# A minibinder against a Flavicella tetratricopeptide repeat protein

The starting design was a 67-residue minibinder with two helices joined by a long loop. Both helices rested against one helical stretch of the target, a tetratricopeptide repeat protein from Flavicella, while the loop reached across several neighbouring helices. All structures and binding effects described here were predicted by a model, and experiments might show something different.

Target sequence, possibly a single domain of the protein: MRVFQLIILCLCCFSMKAQQDSIVKQRLARNFVREGNELYASEKYADAAISYKKASVQASTYFKSAYNLGSALFAQKNYKEAIPQFELAATNTKNKLEKSMAYHNVGNAHLQEKEYSKAIEAYKKSLRNNPSDDETRYNLAFAREKLKQQQEDDKKNNPPPPSDYAKRMKKQADKLIESYQFEKALNLLDTALEKDPTVANYKDFMKKIESVIEIDKK

Starting binder sequence: MSRRAREAAERRRGAALALRLMANGTEITFSVYGPLDDDGRPLRPLRRSPEHRRQVRAVAAYERRRR

Structure prediction before any mutation:
């Protein structure tokens, strides 16, 4: 039975050392966060981020290390780098208020990157954890309006395919180009564009005609 | 004025405020939750004017109805 008693003693000693190492690492992580907070309060955001990274190295699942690092990156306008830190913070906690703050800031970072659909998704995750957060609802409403505006602007920059009228006008312009009537071809397409917005599909072609006209003038 | 009438008036004010914010085309100030201290409190708590708080409340009430 002496071998069994030694095995039990070794397992107990191993468990105690692992627990002590975890306590030391958590204490170091808290100290690095305090150092980062002092630097952040002094607006030294890059230095604060270094201290928060040191905290994350000591305790990778510590909510404040990832969350405060994300905040320092956000303050530096490093929004793309802030997002994974806030998302990590959200997974490192079961506290709903902490999750909601992390997802709120994910939404803000996406909003600053003009990624409005992703911002909306993040704000909804925040509200699932804190439904009464009117500040998050306010940002959500803004993100929804910005997404709507972006989609409307995208439609203007990507016209529908050319209509049959637009195709006929292009074909007539091509014949005018073959006979070196560059100004007539451009005027034809300009007039067609006023009547039919799908002529905008040919605007690069129209710019080439303009370049040729400028060359011919000398 | 009944509770339903007050709630309807608040919803209309929220919709009007949301439309004015979007029609003005200016970037609005976002709430940004900063880093946390030892007690889990923000180092810099949000400080908002009474007008900003009214805007937030009205827009949030409007947004709740969209669901």
């Amino acid at each position: 039975m002496r071998v069994f008693q030694l095995i039990i003693l070794c397992l107990c000693c191993f468990s105690m050392k692992a627990q002590q190492d975890s306590i030391v690492k958590q204490r170091l992580a808290r100290n690095f966060v305090r150092e980062g907070n002092e630097l952040y309060a002094s607006e030294k955001y890059a230095d604060a981020a270094i201290s928060y990274k040191k905290a994350s190295v000591q305790a990778s699942t510590y909510f404040k290390s990832a969350y405060n690092l994300g905040s320092a990156l956000f303050a530096q306008k490093n929004y793309k780098e802030a997002i994974p830190q806030f998302e990590l913070a959200a997974t490192n906690t079961k506290n709903k208020l902490e999750k909601s703050m992390a997802y709120h800031n994910v939404g803000n970072a996406h909003l600053q990157e003009k990624e409005y659909s992703k911002a909306i998704e993040a704000y909804k995750k925040s509200l699932r954890n804190n439904p009464s957060d009117d500040e998050t609802r306010y940002n959500l409403a803004f993100a929804r309006e910005k997404l709507k505006q972006q989609q409307e602007d995208d439609k203007k920059n990507n016209p529908p395919p050319p209509s049959d009228y637009a195709k006929r006008m292009k074909k007539q312009a091509d014949k005018l180009i073959e006979s070196y009537q560059f100004e007539k071809a451009l005027n034809l397409l300009d007039t067609a564009l006023e009547k039919d917005p799908t002529v905008a599909n040919y605007k690069d072609f129209m710019k080439k005609i303009e370049s040729v006209i400028e060359i011919d003038k000398k | 004025m009944s509770r339903r009438a007050r709630e309807a008036a608040e919803r209309r004010r929220g919709a009007a405020l949301a439309l004015r914010l979007m029609a003005n085309g200016t970037e609005i100030t976002f709430s940004v939750y900063g880093p946390l201290d030892d007690d889990g409190r923000p180092l810099r708590p949000l400080r908002r004017s009474p007008e900003h708080r009214r805007q937030v409340r009205a827009v949030a009430a409007y947004e709740r109805r969209r669901r």

The binder's first helix met target Y138 and E145. Its loop laid nonpolar side chains, including F30, P35 and L36, against the target and made hydrogen bonds through its backbone. Its second helix followed the target surface from D134 to R144. Each trial made one or two swaps in the best design so far, called the incumbent, and was compared with it. Swap positions always refer to the binder.

## The two helices and the binder's tail

Trial 1 swapped R to N at position 64, in the second helix. The arginine formed a salt bridge with target D134 but also lay against the similarly charged target R137. The modelled interaction stayed about the same, and the starting design remained the incumbent. The asparagine only grazed R137, so losing an attraction may have been offset by relieving a repulsion.

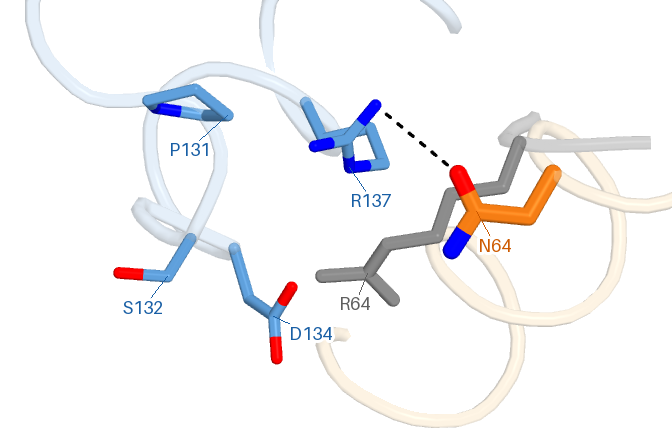
R to N at position 64 near target D134 and R137, with the old side chain gray, the new one orange and target residues blue. Dashes in these pictures mark polar contacts in a single prediction; a bond that most other predictions lack is treated as absent in the text.

Trial 2 changed A to L at position 18, in the first helix, where the alanine had no lasting contact with the target. The modelled interface improved, and this design became the incumbent. The leucine reached target A141, F142 and E145, although binder H52 lost its contact with target Y138. The larger nonpolar side chain probably covered surface that a methyl group could not reach.

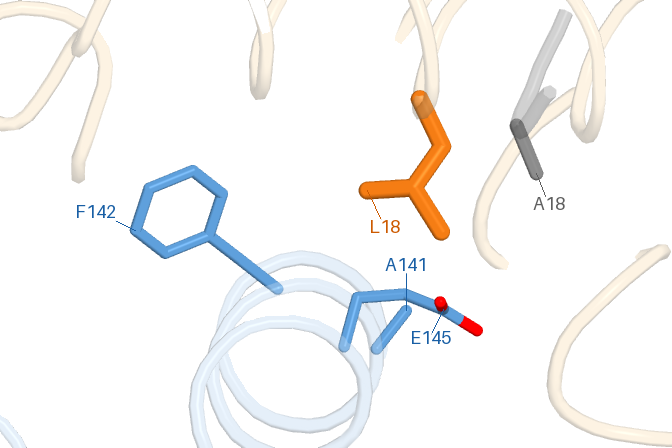
A to L at position 18, with target A141, F142 and E145.

Next door, trial 3 swapped L to F at position 19, another residue without a steady partner on the target. The modelled interaction was essentially unchanged, and the swap was not kept. The ring only brushed target E145, perhaps burying too little surface to matter. Elsewhere, binder R44 gained a hydrogen bond to the backbone of target A41.

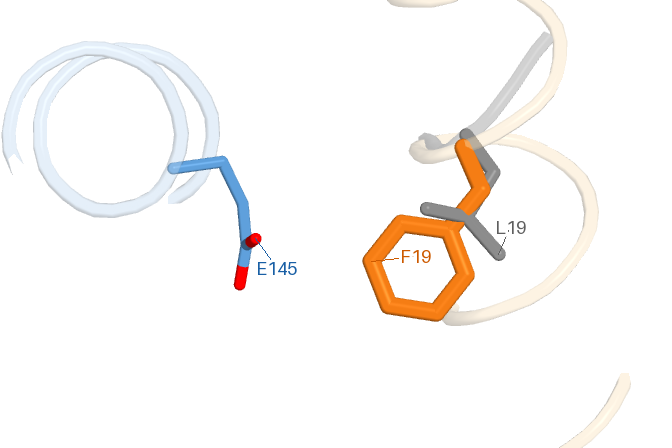
L to F at position 19, with target E145.

Trial 4 reversed a charge at the binder's tail, R to E at position 67, where the arginine had marginal contact with target R144. This made no appreciable difference to the modelled interface, so the incumbent stood. Binder H52 regained contact with target Y138, but the glutamate found no steady partner. Chain ends are often mobile, which may have blunted the effect of the reversal.

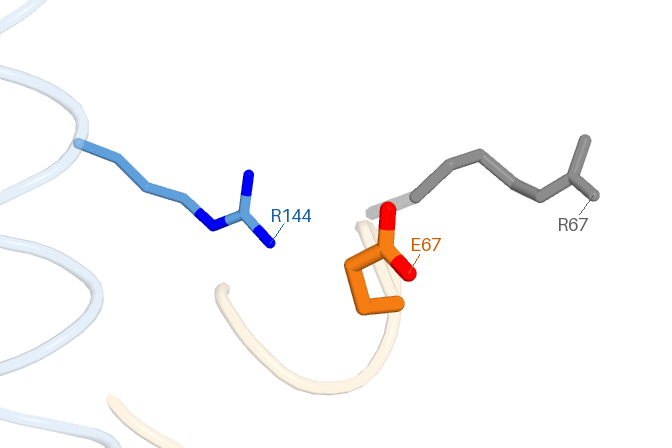
R to E at position 67 near target R144, with the old binder laid onto the new pose.

## The long loop and its flanking helices

In trial 5 the swap was V to G at position 32, a loop residue that rested on target F74. The modelled interaction held level, and valine stayed. The glycine made only faint contact with target H104, N105 and N108, and binder S31 lost its backbone hydrogen bond to N108. Binder F30 traded target N139 for F74, possibly compensating for the missing valine.

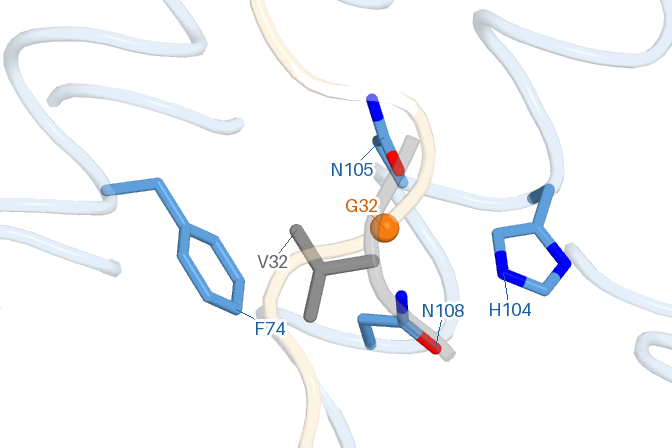
V to G at position 32, with target F74, H104, N105 and N108.

Trial 6 changed D to Q at position 38. This loop aspartate formed a salt bridge with target R34 and a backbone hydrogen bond with target K64. The modelled interface neither improved nor deteriorated, and the incumbent was retained. Glutamine kept the bond to K64 and exchanged the salt bridge for a hydrogen bond to the backbone of target R30. One polar contact apparently stood in for another.

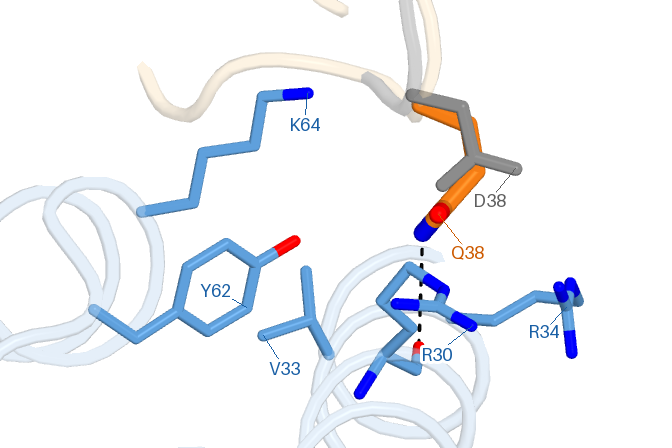
D to Q at position 38, with target R30, R34 and K64.

Trial 7 combined D to E at position 38 with A to Y at position 60. The aspartate engaged target R34 and K64, while the alanine, in the second helix, sat against target D134 and R137. The modelled interaction got weaker, and both swaps were dropped. Glutamate preserved the aspartate's contacts, whereas tyrosine kept only R137. Binder L18 and M22 also lost target F142, and binder V56 lost target E135, although binder L21 picked up F142. A bulky ring in a tight space may have shifted the helices, but neither swap was tested alone.

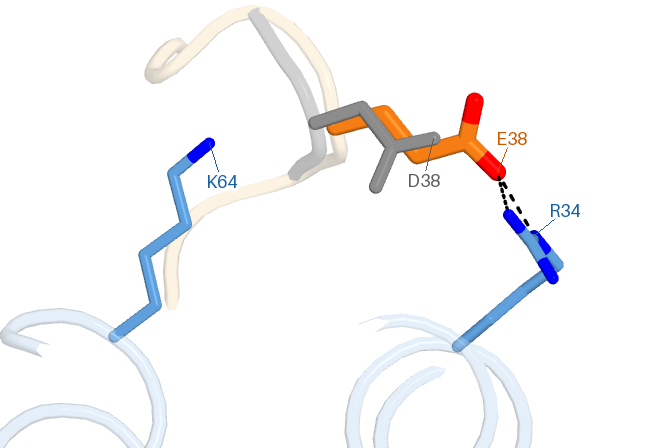
D to E at position 38, with target R34 and K64.

Trial 8 swapped L to I at position 21, where the first helix leaned on target Y138. Little changed in the strength of the modelled interaction, and leucine remained. Isoleucine still met Y138, though binder L18 lost contact with target F142. The aromatic ring seemed to accept either of these similarly sized nonpolar partners.

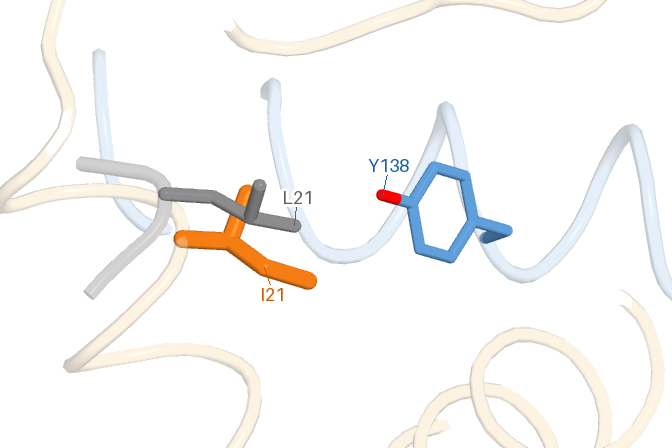
L to I at position 21, with target Y138.

Trial 9 tested R to F at position 57, a second-helix residue that just skimmed target D134. The modelled interface was about as good as before, so the incumbent stayed. Phenylalanine made equally slight contact with D134, and binder R44 gained a hydrogen bond to target Y45. Position 57 was probably too peripheral for this change in chemistry to count.

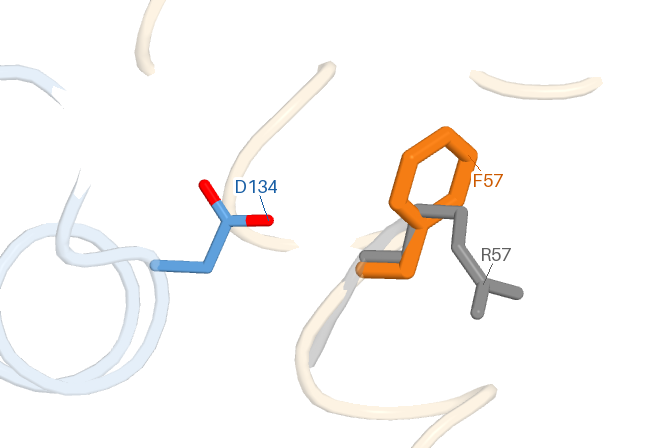
R to F at position 57, with target D134.

Trial 10 enlarged an aromatic residue in the loop, F to W at position 30. The phenylalanine lay among target L111, N139 and F142. No clear change in the modelled interaction followed, and the swap was set aside. Tryptophan kept L111 and F142 but lost N139, while binder R44 gained hydrogen bonds to the backbone of target Y40 and A41. Either ring evidently could cover this nonpolar patch.

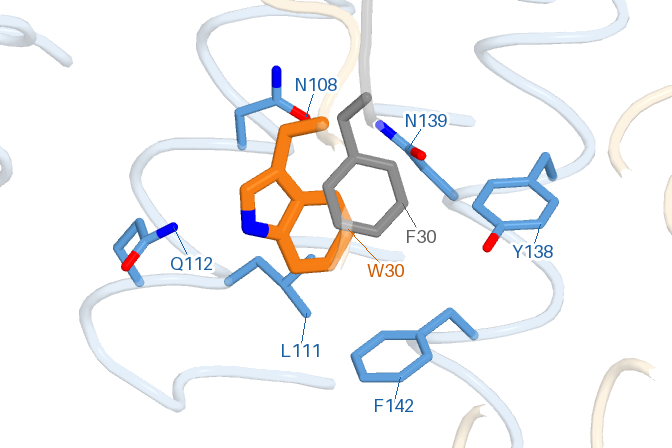
F to W at position 30, with target L111, N139 and F142.

Trial 11 paired L to A at position 36 with R to Q at position 64. The loop leucine nestled against target F63, K64 and Y67, its backbone bonding to target N37 and N68. The arginine paired with target D134 beside R137. The modelled interface deteriorated, and neither swap was kept. Alanine retained the backbone bonds but lost both aromatic neighbours, and glutamine lost the salt bridge. Since losing that bridge had been tolerated in trial 1, reduced packing at position 36 was the likelier cause, though it was not isolated.

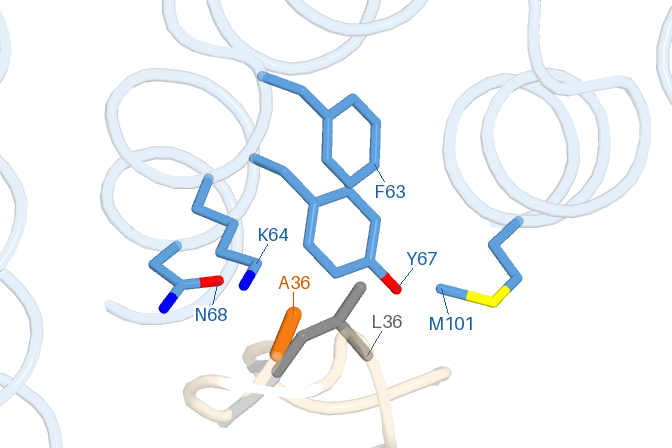
L to A at position 36, with target F63, K64, Y67 and N68.

## The first helix and the middle of the loop

Trial 12 made two swaps in the first helix, L to F at position 19 and M to V at position 22. The leucine had no steady contact, while the methionine lay against target F142, E145, K146 and Q149. The modelled interaction got stronger, and both swaps joined L18 in the incumbent. Valine kept the methionine's partners and added a backbone hydrogen bond to Q149, the phenylalanine settled against E145, and binder R44 bonded to the backbone of target A41. Phenylalanine alone had made no difference in trial 3, so the gain came from valine or from the combination. Perhaps the shorter side chain let the helix sit closer.

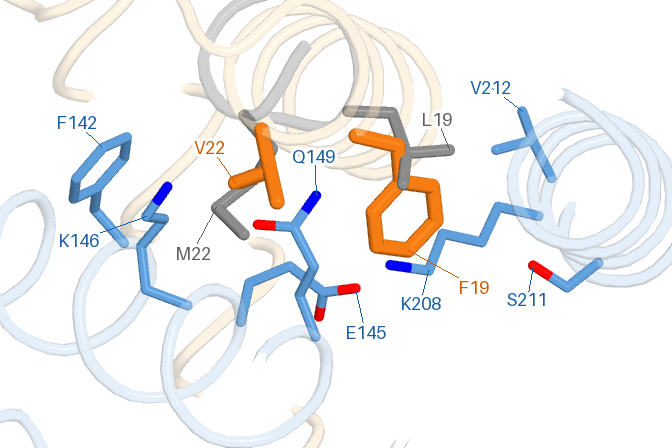
M to V at position 22 and L to F at position 19 near target F142, E145, K146 and Q149, with the old binder laid onto the new pose.

Trial 13 swapped Y to P at position 33. This loop tyrosine touched target M101 and H104, hydrogen-bonded to target D133, and made backbone hydrogen bonds to target Y67 and N105. The result was an improved modelled interface, and proline was carried forward. Yet it made only glancing contact with target Y67, S71 and N105, and binder S31 lost its backbone bond to target N108. The contacts did not explain the gain. Proline restricts the backbone and might have favored a loop shape that fitted the target.

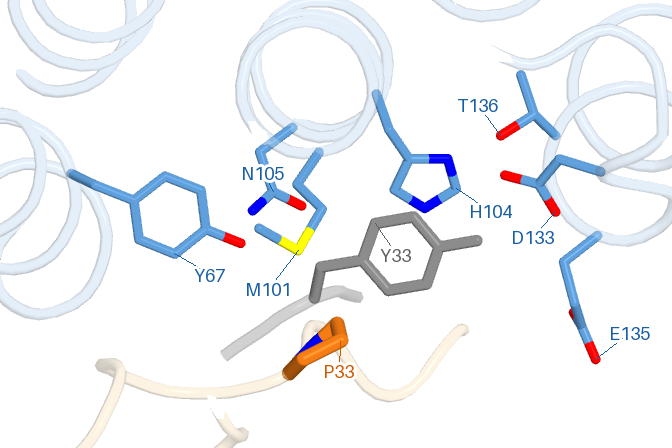
Y to P at position 33, with target Y67, M101, H104, N105 and D133.

Trial 14 changed P to M at position 35, where the proline sat among target Y40, N68 and S71. The modelled interaction became far weaker, and the incumbent kept its proline. Methionine retained Y40 and N68, lost S71 and reached target Y52, while binder E63 gained a salt bridge to target R137. A long, flexible side chain probably could not reproduce the compact fit or backbone constraint of the ring.

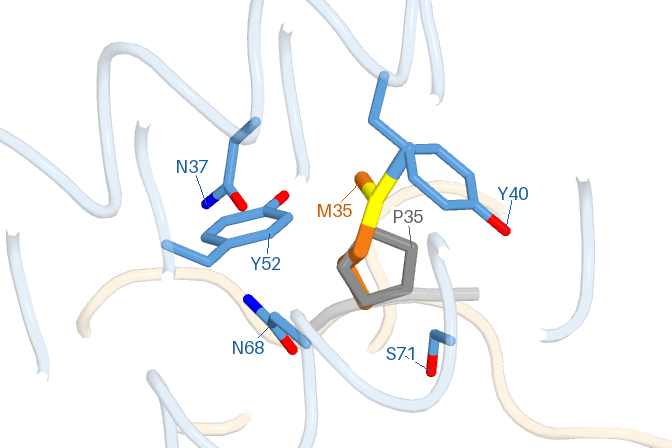
P to M at position 35, with target Y40, Y52, N68 and S71.

## Around target A141 and R144

Trial 15 swapped R to Q at position 66, in the second helix. The arginine lay against target R144 and near target K148, both positively charged like itself. The modelled interaction remained much as it was, and the swap was not adopted. Glutamine scarcely reached R144, and binder E63 gained a salt bridge to target R137. Reduced repulsion may have balanced reduced packing.

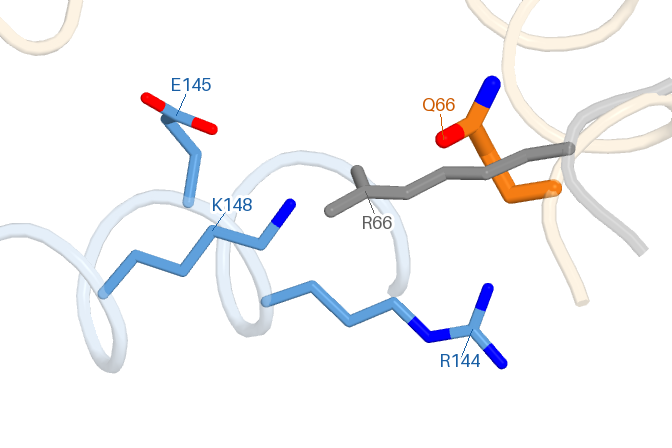
R to Q at position 66, with target R144, E145 and K148.

Trial 16 tested E to L at position 63. The glutamate stretched along target R137, L140 and A141 and formed a salt bridge with target R144. The modelled interface deteriorated sharply, so glutamate stayed. Of those partners, leucine kept only R137. Binder L21 gained contact with target Y138, but binder F19 lost target E145, V22 lost its bond to target Q149, and F30 lost target N108. The acidic side chain probably helped to position the whole binder on this basic surface.

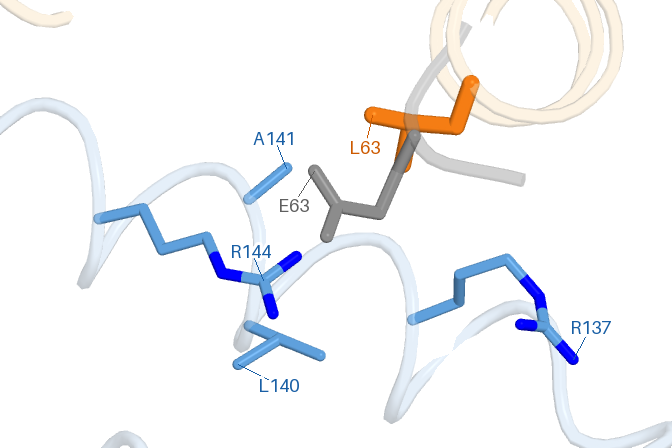
E to L at position 63, with target R137, L140, A141 and R144.

Trial 17 restored a starting residue, swapping L to A at position 18, where leucine covered target A141, F142 and E145. A much weaker modelled interaction resulted, and leucine was retained. Alanine made no lasting contact, and among several shifts elsewhere, binder V22 lost its bond to target Q149. Together with trial 2, this suggested that the first helix needed nonpolar bulk here.

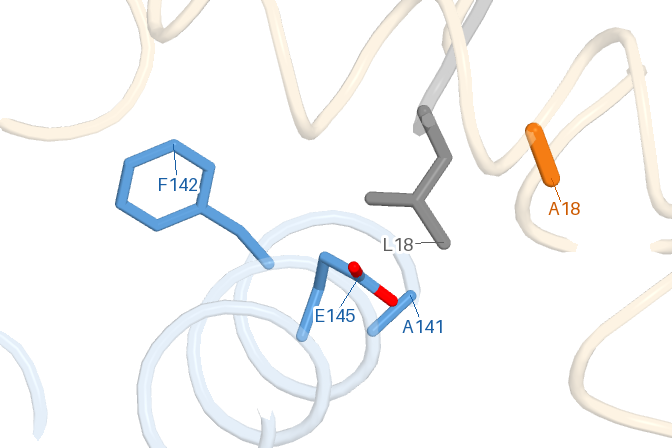
L to A at position 18, with target A141, F142 and E145.

## The interface as a whole

The best design came from trial 13. It carried A to L at position 18, L to F at position 19, M to V at position 22 and Y to P at position 33. Its modelled interaction was far stronger than that of the starting design, and its interface was predicted with confidence.

Final binder sequence: MSRRAREAAERRRGAALLFRLVANGTEITFSVPGPLDDDGRPLRPLRRSPEHRRQVRAVAAYERRRR

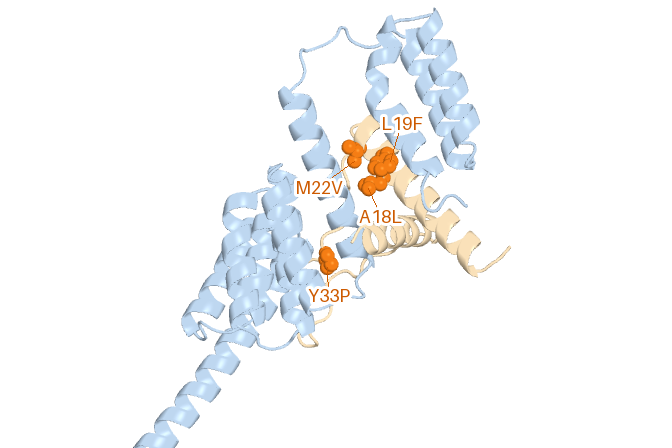
The final complex, with the target pale blue, the binder pale orange and the side chains that differ from the start as orange spheres.

In the binder's first helix, the predictions favored leucine at position 18 over target A141 and F142, along with the pairing of F19 and V22 around target E145. In the loop they favored proline at positions 33 and 35, and probably leucine at 36 beside target Y67. Either aromatic ring tried at position 30 served. In the second helix they favored glutamate at position 63, opposite target R144. The single swaps tried at binder positions 21, 32, 38, 57, 64, 66 and 67 mattered little, even when they removed a salt bridge.

The predictions argued most strongly against alanine at position 18, methionine at 35 and leucine at 63. Less certainly, because the evidence came from paired swaps, they also discouraged a bulky ring at position 60 and a shortened side chain at 36.